Antibody Fv substitutions against an acyl carrier protein

The target is an acyl carrier protein from Actinomycetes.

Target sequence: MTASLVDKDELRKVIATTLDIDVDEVTDDAHFVQDLEVDSLMALEIAVTLEKRFQVKIDDTEMAGITSLTSTYELLCGLLAERAGR

Starting Fv, numbered sequentially along each chain: VH: EVQLVESGGGLVQPKGSLKLSCAASGFTFSTRSSNWVRQAPGKGLEWVARIYRYKGRLVTYYADSVKDRFTISRDDSQSMLYLQMNNLKTEDTAMYYCVRKNYAYWGQGTSVTVSS VL: DIQMTQSPASLSASVGETVTITCRASGNILNWLAWFQQKQGKSPQLLVYNANTLQDGVPSRFSGSGSGTQYSLKINSLQPEDFGSYYCQHLFSDPWTFGGGTKLEIK

Modelled complex:
């Protein structure tokens, strides 16, 4: 594989901005719900922001994967790889 | 060590008022959402009210059973959560819990008894 | 408003048995579901959040599962300290309602 389709540090900044928190709080494995206090409205806002930024569609089952920076990064990489192979 | 300590409960007559407080300590404190949950004697858990910060503003929600009688508020500089309870009814008799961090942290509760 | 229907309301079991408690939501809650344990005279304690993620410090004999409108809490190899009441709660939309609870009693 060549270079990643997603810049993790850019993703970190997008999430931090969406949640209105410091970027240093969005560590790789911080759990969005328990560590960052994300609720269902904020999770939806993250998902919508990511759909617009990366031009992907995130369905209900994929929404469950938005639980940390790492899981979100892996989800986006997978979605973009699928789009590229189509 | 994270602690949530409720206070202000007691015995009160119907149509009376009480103000409950919840003091938080031991947090690195940036709580978005804070809740009150109650439990009548021998009964299940009932959510009462939520207050959270959305884009610089505080937003509140209430259970239908307490709407227009109860007011949730918070003071982030003092790490305090409050519940002003007015026009109390006997069905408001319960243990009242302060709950934070998406329900990971609960206080020990403060008891409210509304009786003639 | 989304209603949570929890079953059974009460359950008797022996130490060492495996039990399952279920919650049904009246609408899709997208895994925004938590499970709590409440021992007699104590505050509730979070066991599982996000439907299937175990809270730190909770024994691995507890597990959550489900999706959509159907969710379960499974307790493998019951221990004496597991007896008490259990509640589910959705955190999908206001109001964040609880299930009616399950009282787990020693047989």
């Amino acid at each position: 594989m060549t270079a990643s389709l997603v810049d993790k540090d850019e993703l970190r900044k997008v999430i931090a901005t969406t949640l209105d928190i410091d970027v240093d709080e969005v560590t790789d494995d911080a759990h969005f719900v328990q560590d960052l206090e994300v609720d269902s409205l904020m999770a939806l806002e993250i998902a919508v922001t990511l759909e617009k930024r990366f031009q992907v569609k995130i369905d209900d089952t994929e929404m469950a994967g938005i639980t940390s920076l790492t899981s979100t990064y892996e989800l986006l990489c997978g979605l973009l790889a699928e789009r590229a192979g189509r | 060590e994270v602690q949530l300590v409720e206070s202000g409960g007691g015995l009160v007559q119907p149509k009376g008022s009480l103000k409950l407080s919840c003091a938080a300590s031991g947090f690195t404190f940036s709580t978005r959402s804070s809740n009150w949950v109650r439990q009548a004697p021998g009964k299940g858990l009932e959510w009462v009210a939520r207050i959270y910060r959305y884009k610089g503003r505080l937003v509140t929600y209430y259970a239908d059973s307490v709407k227009d009688r109860f007011t949730i508020s918070r003071d982030d500089s003092q790490s305090m959560l409050y519940l002003q309870m007015n026009n109390l009814k006997t069905e408001d008799t319960a243990m009242y819990y302060c709950v934070r961090k998406n329900y990971a942290y609960w206080g020990q509760g403060t008891s409210v008894t509304v009786s003639s | 408003d989304i209603q949570m229907t929890q079953s059974p309301a009460s359950l008797s079991a022996s130490v060492g048995e495996t039990v399952t408690i279920t919650c049904r939501a009246s609408g899709n809650i997208l895994n925004w579901l938590a499970w709590f344990q409440q021992k007699q005279g104590k505050s509730p304690q979070l066991l599982v959040y996000n439907a299937n993620t175990l809270q730190d410090g909770v024994p691995s004999r507890f597990s959550g599962s489900g999706s959509g409108t159907q969710y379960s809490l499974k307790i493998n190899s019951l221990q004496p300290e597991d007896f008490g009441s259990y509640y589910c709660q959705h955190l999908f939309s206001d109001p964040w309602t609880f299930g009616g609870g399950t009282k787990l009693e020693i047989k």

All structures and outcomes here come from computational prediction, and none has been measured.

The first candidate combines heavy-chain R32Y and light-chain Y49L. Arg32 hydrogen-bonds to the target's Leu19 and Glu37 and lies against Met42, while Tyr49 rests on target His31, Val33 and Gln34. Predicted binding deteriorates sharply. No reliable pose emerges, so neither substitution can be singled out.

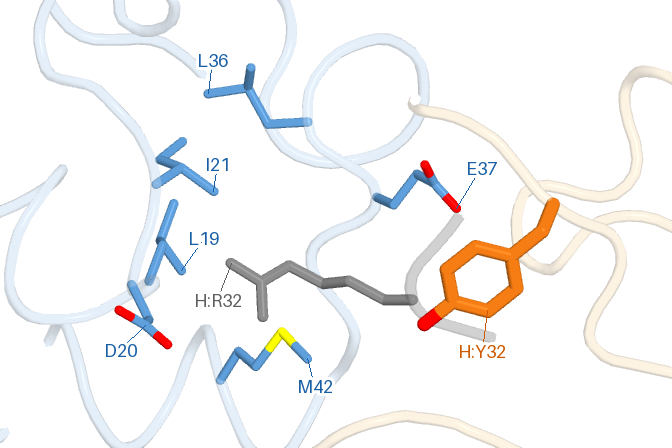
Heavy-chain R32Y, overlaid on the earlier pose near target Leu19, Glu37 and Met42, with the old side chain gray, the new orange and the target blue. Throughout, dashed lines are the polar contacts of just the one model drawn; a bond that most other predictions lack is treated as absent in the text.

Heavy-chain R32L and light-chain Y49S replace the same two residues. This variant is predicted to bind more weakly than the current lead, still the starting design. The pose is again uncertain, though leucine, like tyrosine, cannot reproduce arginine's long reach to backbone oxygens.

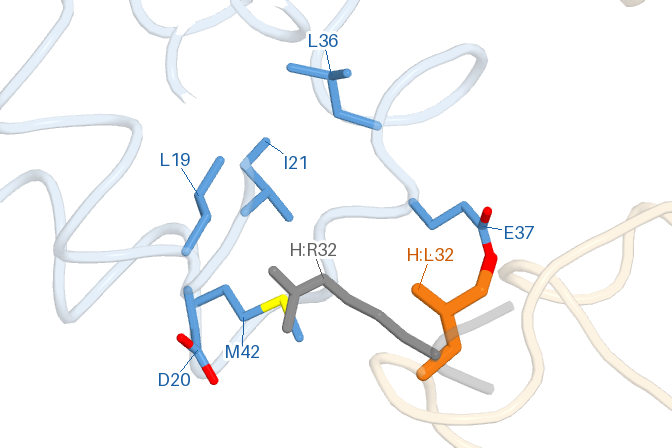
Heavy-chain R32L near target Leu19, Glu37 and Met42.

Next come heavy-chain N102Y and light-chain F92P. Asn102 hydrogen-bonds to the target backbone at Val33 and Val38, and the Phe92 backbone bonds to target Ser40. Modelled association is strongly disfavored. There is no dependable pose to inspect, but tyrosine may crowd the site and proline may distort its loop.

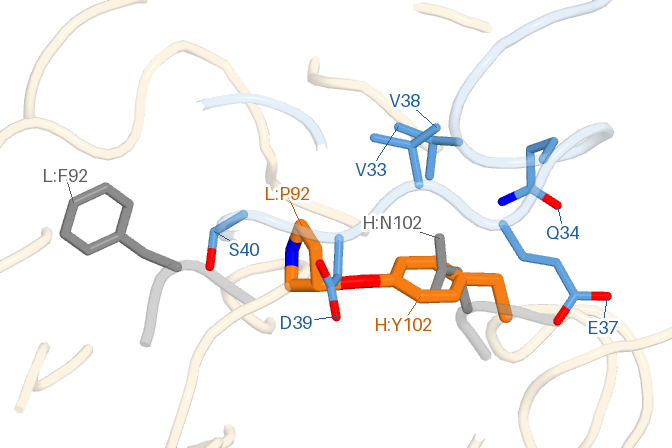
Heavy-chain N102Y and light-chain F92P near target Val33, Val38 and Ser40.

Heavy-chain Y52I and light-chain T53S alter residues that only graze target Leu41 and His31, respectively. Predicted binding improves, making this the current lead. Ile52 and heavy-chain Tyr54 now pack against target Met42, and heavy-chain Arg32 gains a bond to the target's Leu36 backbone. Ser53 remains peripheral, so better hydrophobic packing is the likelier explanation, though it is not isolated.

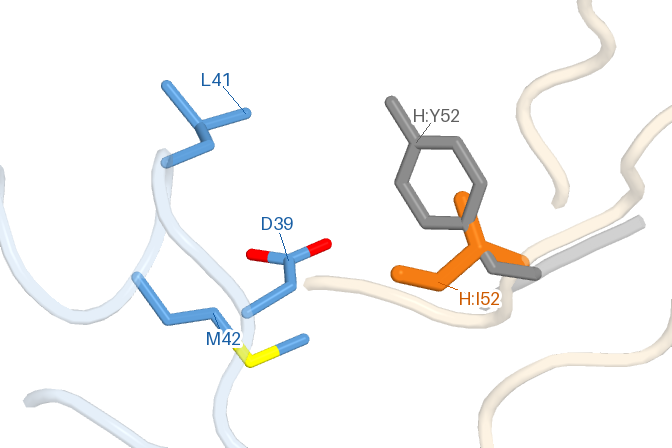
Heavy-chain Y52I near target Asp39, Leu41 and Met42.

The next candidate carries heavy-chain T31R and light-chain Y49A. Thr31 brushes target Glu37, and Tyr49 covers target His31 and Gln34. Binding is expected to be weaker than the lead's. Arg31 finds no stable partner and Ala49 keeps only Gln34. Light-chain Asn50 picks up His31, apparently without making up for the missing ring.

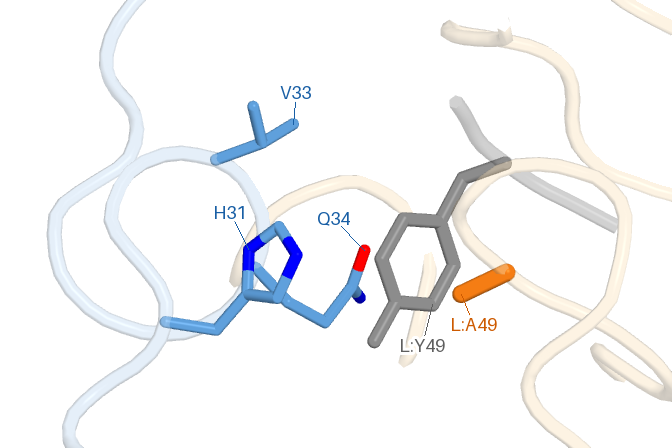
Light-chain Y49A near target His31, Val33 and Gln34.

Light-chain Y49R and F92L change that same tyrosine and the residue whose backbone holds target Ser40. Computed association is disfavored relative to the lead. Leu92 preserves the backbone bond, but Arg49 loses target His31, and light-chain Gln55 loses its bond to target Gln34. Arginine seems a poor stand-in for the flat ring.

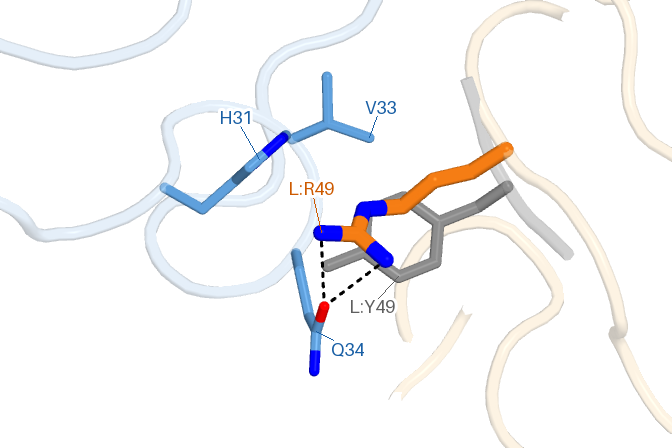
Light-chain Y49R near target His31, Val33 and Gln34.

Heavy-chain N102M replaces the asparagine bonded to the target's Val33 and Val38, while light-chain N28R changes a residue without steady contact. Predicted binding remains comparable, and neither is kept. Met102 packs against target Val33 and Glu37, perhaps offsetting the lost hydrogen bonds, while Arg28 only skims target Asp60 and Thr61.

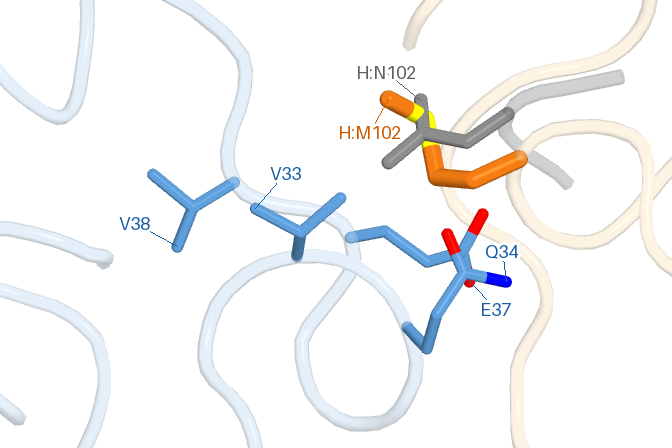
Heavy-chain N102M near target Val33, Glu37 and Val38.

Heavy-chain Y54R comes with light-chain N31D. Tyr54 packs on target Leu41 and Met42 and hydrogen-bonds to Glu45, whereas Asn31 has no regular partner. The variant is expected to bind more weakly. Arg54 forms a salt bridge with target Asp39 but gives up Met42 and Glu45, and Asp31 hardly reaches target Ala64. Charge pairing appears not to replace tyrosine's dual role.

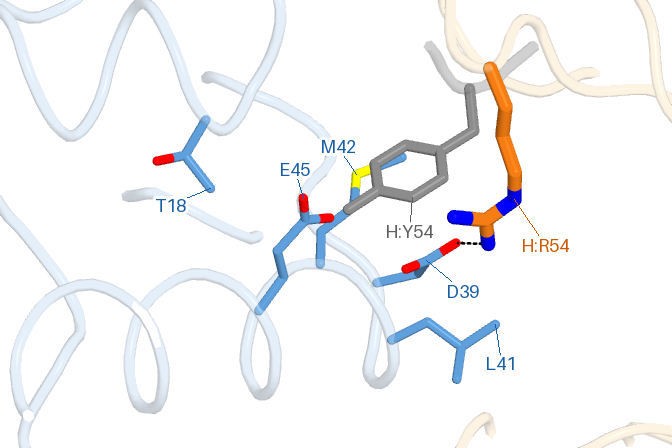
Heavy-chain Y54R near target Asp39, Leu41, Met42 and Glu45.

Heavy-chain T31E and light-chain W32N replace the threonine beside target Glu37 and a tryptophan spanning target Val33, Asp39, Ser40 and Ala43. Modelled association is disfavored. Asn32 retains only a glancing contact with Val33, so lost packing is the probable cost. Glu31 also puts a negative charge near Glu37.

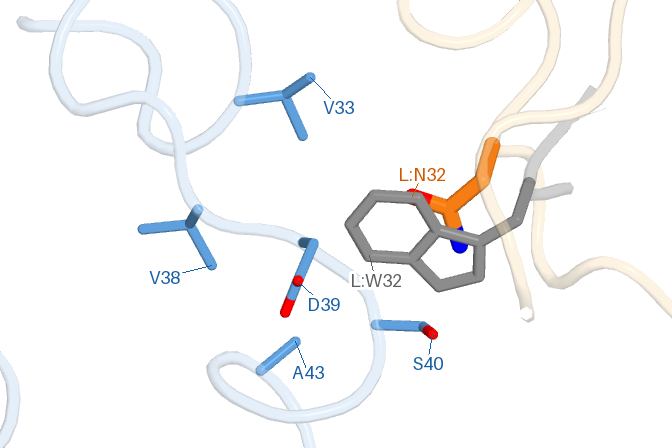
Light-chain W32N near target Val33, Asp39, Ser40 and Ala43.

Heavy-chain Y54F and K101Y remove the hydroxyl bonded to target Glu45 and a lysine lying against target Glu37. Predicted binding deteriorates. Phe54 keeps Met42 but loses Leu41 and Glu45, while Tyr101 still meets Glu37, now without a positive charge. Either loss could matter on this acidic surface.

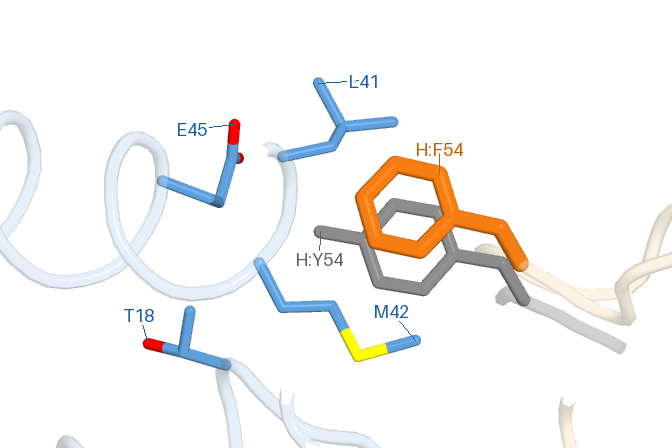
Heavy-chain Y54F near target Leu41, Met42 and Glu45.

In the candidate with heavy-chain S33T and light-chain W96Y, the original serine just brushes target Glu37 and the tryptophan no longer makes steady contact. Stronger binding is expected, and this becomes the current lead. Thr33 bonds to Glu37 through its backbone, and Tyr96 lightly touches target Asp39. The branched threonine may steady its loop, although the pair's effects cannot be separated.

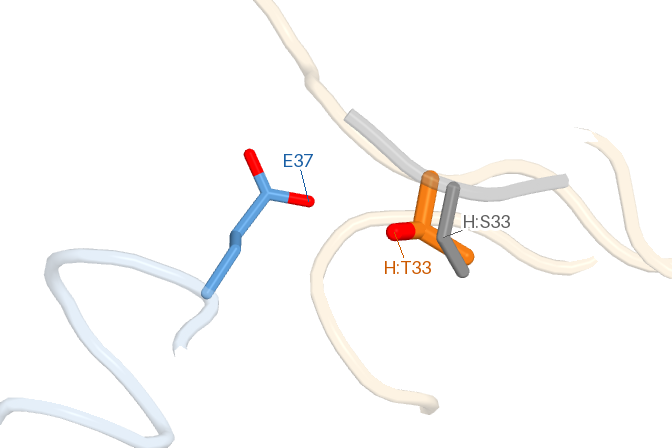
Heavy-chain S33T near target Glu37.

Heavy-chain N102S is paired with light-chain S93G. Asn102 now bonds to target Val33 and Gln34, and Ser93 has no lasting contact. Computed association is favored, so both join the current lead. Ser102 keeps those bonds and also packs against Gln34. Gly93 takes over the backbone bond to target Ser40 from light-chain Phe92, which now packs there instead. Glycine's flexibility may permit this rearrangement.

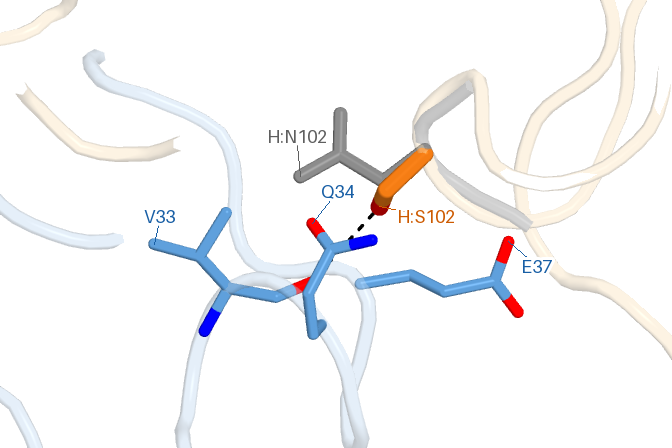
Heavy-chain N102S near target Val33, Gln34 and Glu37.

Heavy-chain Y54I and light-chain Y49F change the tyrosines at target Met42 and Glu45 and at target His31 and Gln34. Predicted binding deteriorates. Phe49 preserves the ring contacts and adds Val33, but Ile54 scarcely reaches Met42 and cannot bond to Glu45. Position 54 is the likelier cause, though heavy-chain Ser102 also loses target Gln34.

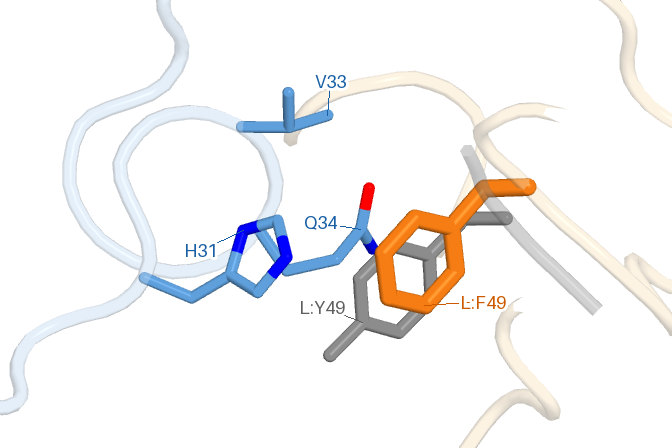
Light-chain Y49F near target His31, Val33 and Gln34.

Heavy-chain I52K and K101N follow. Ile52 sits loosely by target Asp39 and Met42, while Lys101 bonds to the target's Asp35 backbone and lies against Glu37. The variant is predicted to bind much more weakly. Lys52 forms a salt bridge with Asp39, and others appear elsewhere, but Asn101 loses Asp35, heavy-chain Tyr54 leaves Met42, and heavy-chain Ser102 loses its hydrogen bonds. The new charge pairs seem to come at the expense of fit.

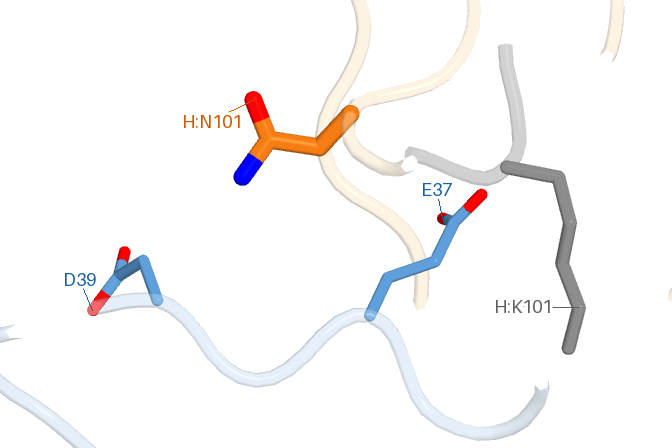
Heavy-chain K101N near target Glu37 and Asp39, with the old binder overlaid on the new pose.

Heavy-chain T28I and R53I change residues that have no steady target contact. Modelled association is on par with the lead, which stays unchanged. Ile28 remains out of contact and Ile53 only grazes target Met42, consistent with both being peripheral.

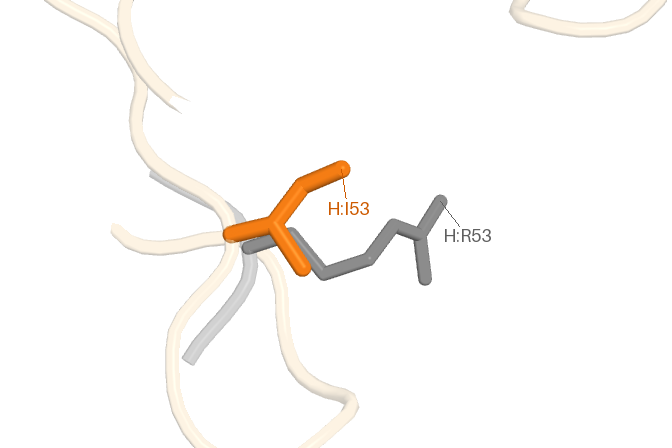
Heavy-chain R53I, with no target residue close enough to draw.

The best design carries heavy-chain S33T, Y52I and N102S with light-chain T53S, S93G and W96Y. It is predicted to bind far better than the start, with moderate confidence in the interface.

Final sequence: VH: EVQLVESGGGLVQPKGSLKLSCAASGFTFSTRTSNWVRQAPGKGLEWVARIIRYKGRLVTYYADSVKDRFTISRDDSQSMLYLQMNNLKTEDTAMYYCVRKSYAYWGQGTSVTVSS VL: DIQMTQSPASLSASVGETVTITCRASGNILNWLAWFQQKQGKSPQLLVYNANSLQDGVPSRFSGSGSGTQYSLKINSLQPEDFGSYYCQHLFGDPYTFGGGTKLEIK

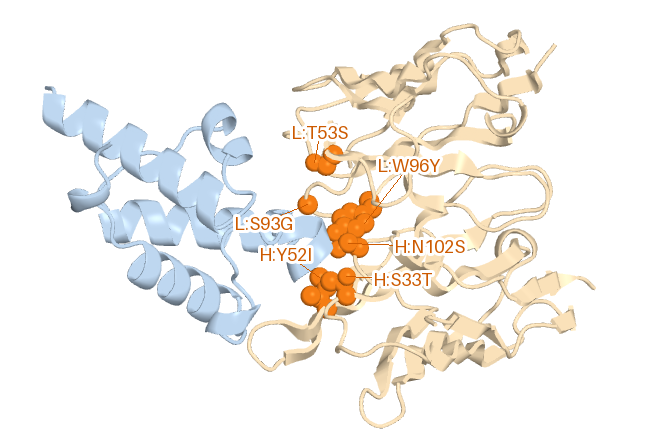
The final complex, with the target pale blue, the binder pale orange and the substituted side chains as orange spheres.

The predictions favor a binder that hydrogen-bonds along the target's Val33 to Ser40 stretch and packs on either side. On the heavy chain, that means long, basic Arg32 and Lys101 with compact Thr33 around target Glu37, and small, polar Ser102 at target Val33 and Gln34. Arg50 and Lys55 supply salt bridges to target Asp39 and Glu45, though neither was varied. Target Met42 appears to suit nonpolar Ile52 nearby and Tyr54, whose hydroxyl also reaches Glu45.

On the light chain, the predictions favor aromatic Trp32 over target Val33 and Val38 to Ala43, Tyr49 against target His31 and Gln34, and Gly93 beside target Ser40. They argue against removing these rings, replacing heavy-chain Arg32, Tyr54 or Lys101, or trading packing for extra salt bridges. Because substitutions were always tested in pairs, each individual preference remains an inference.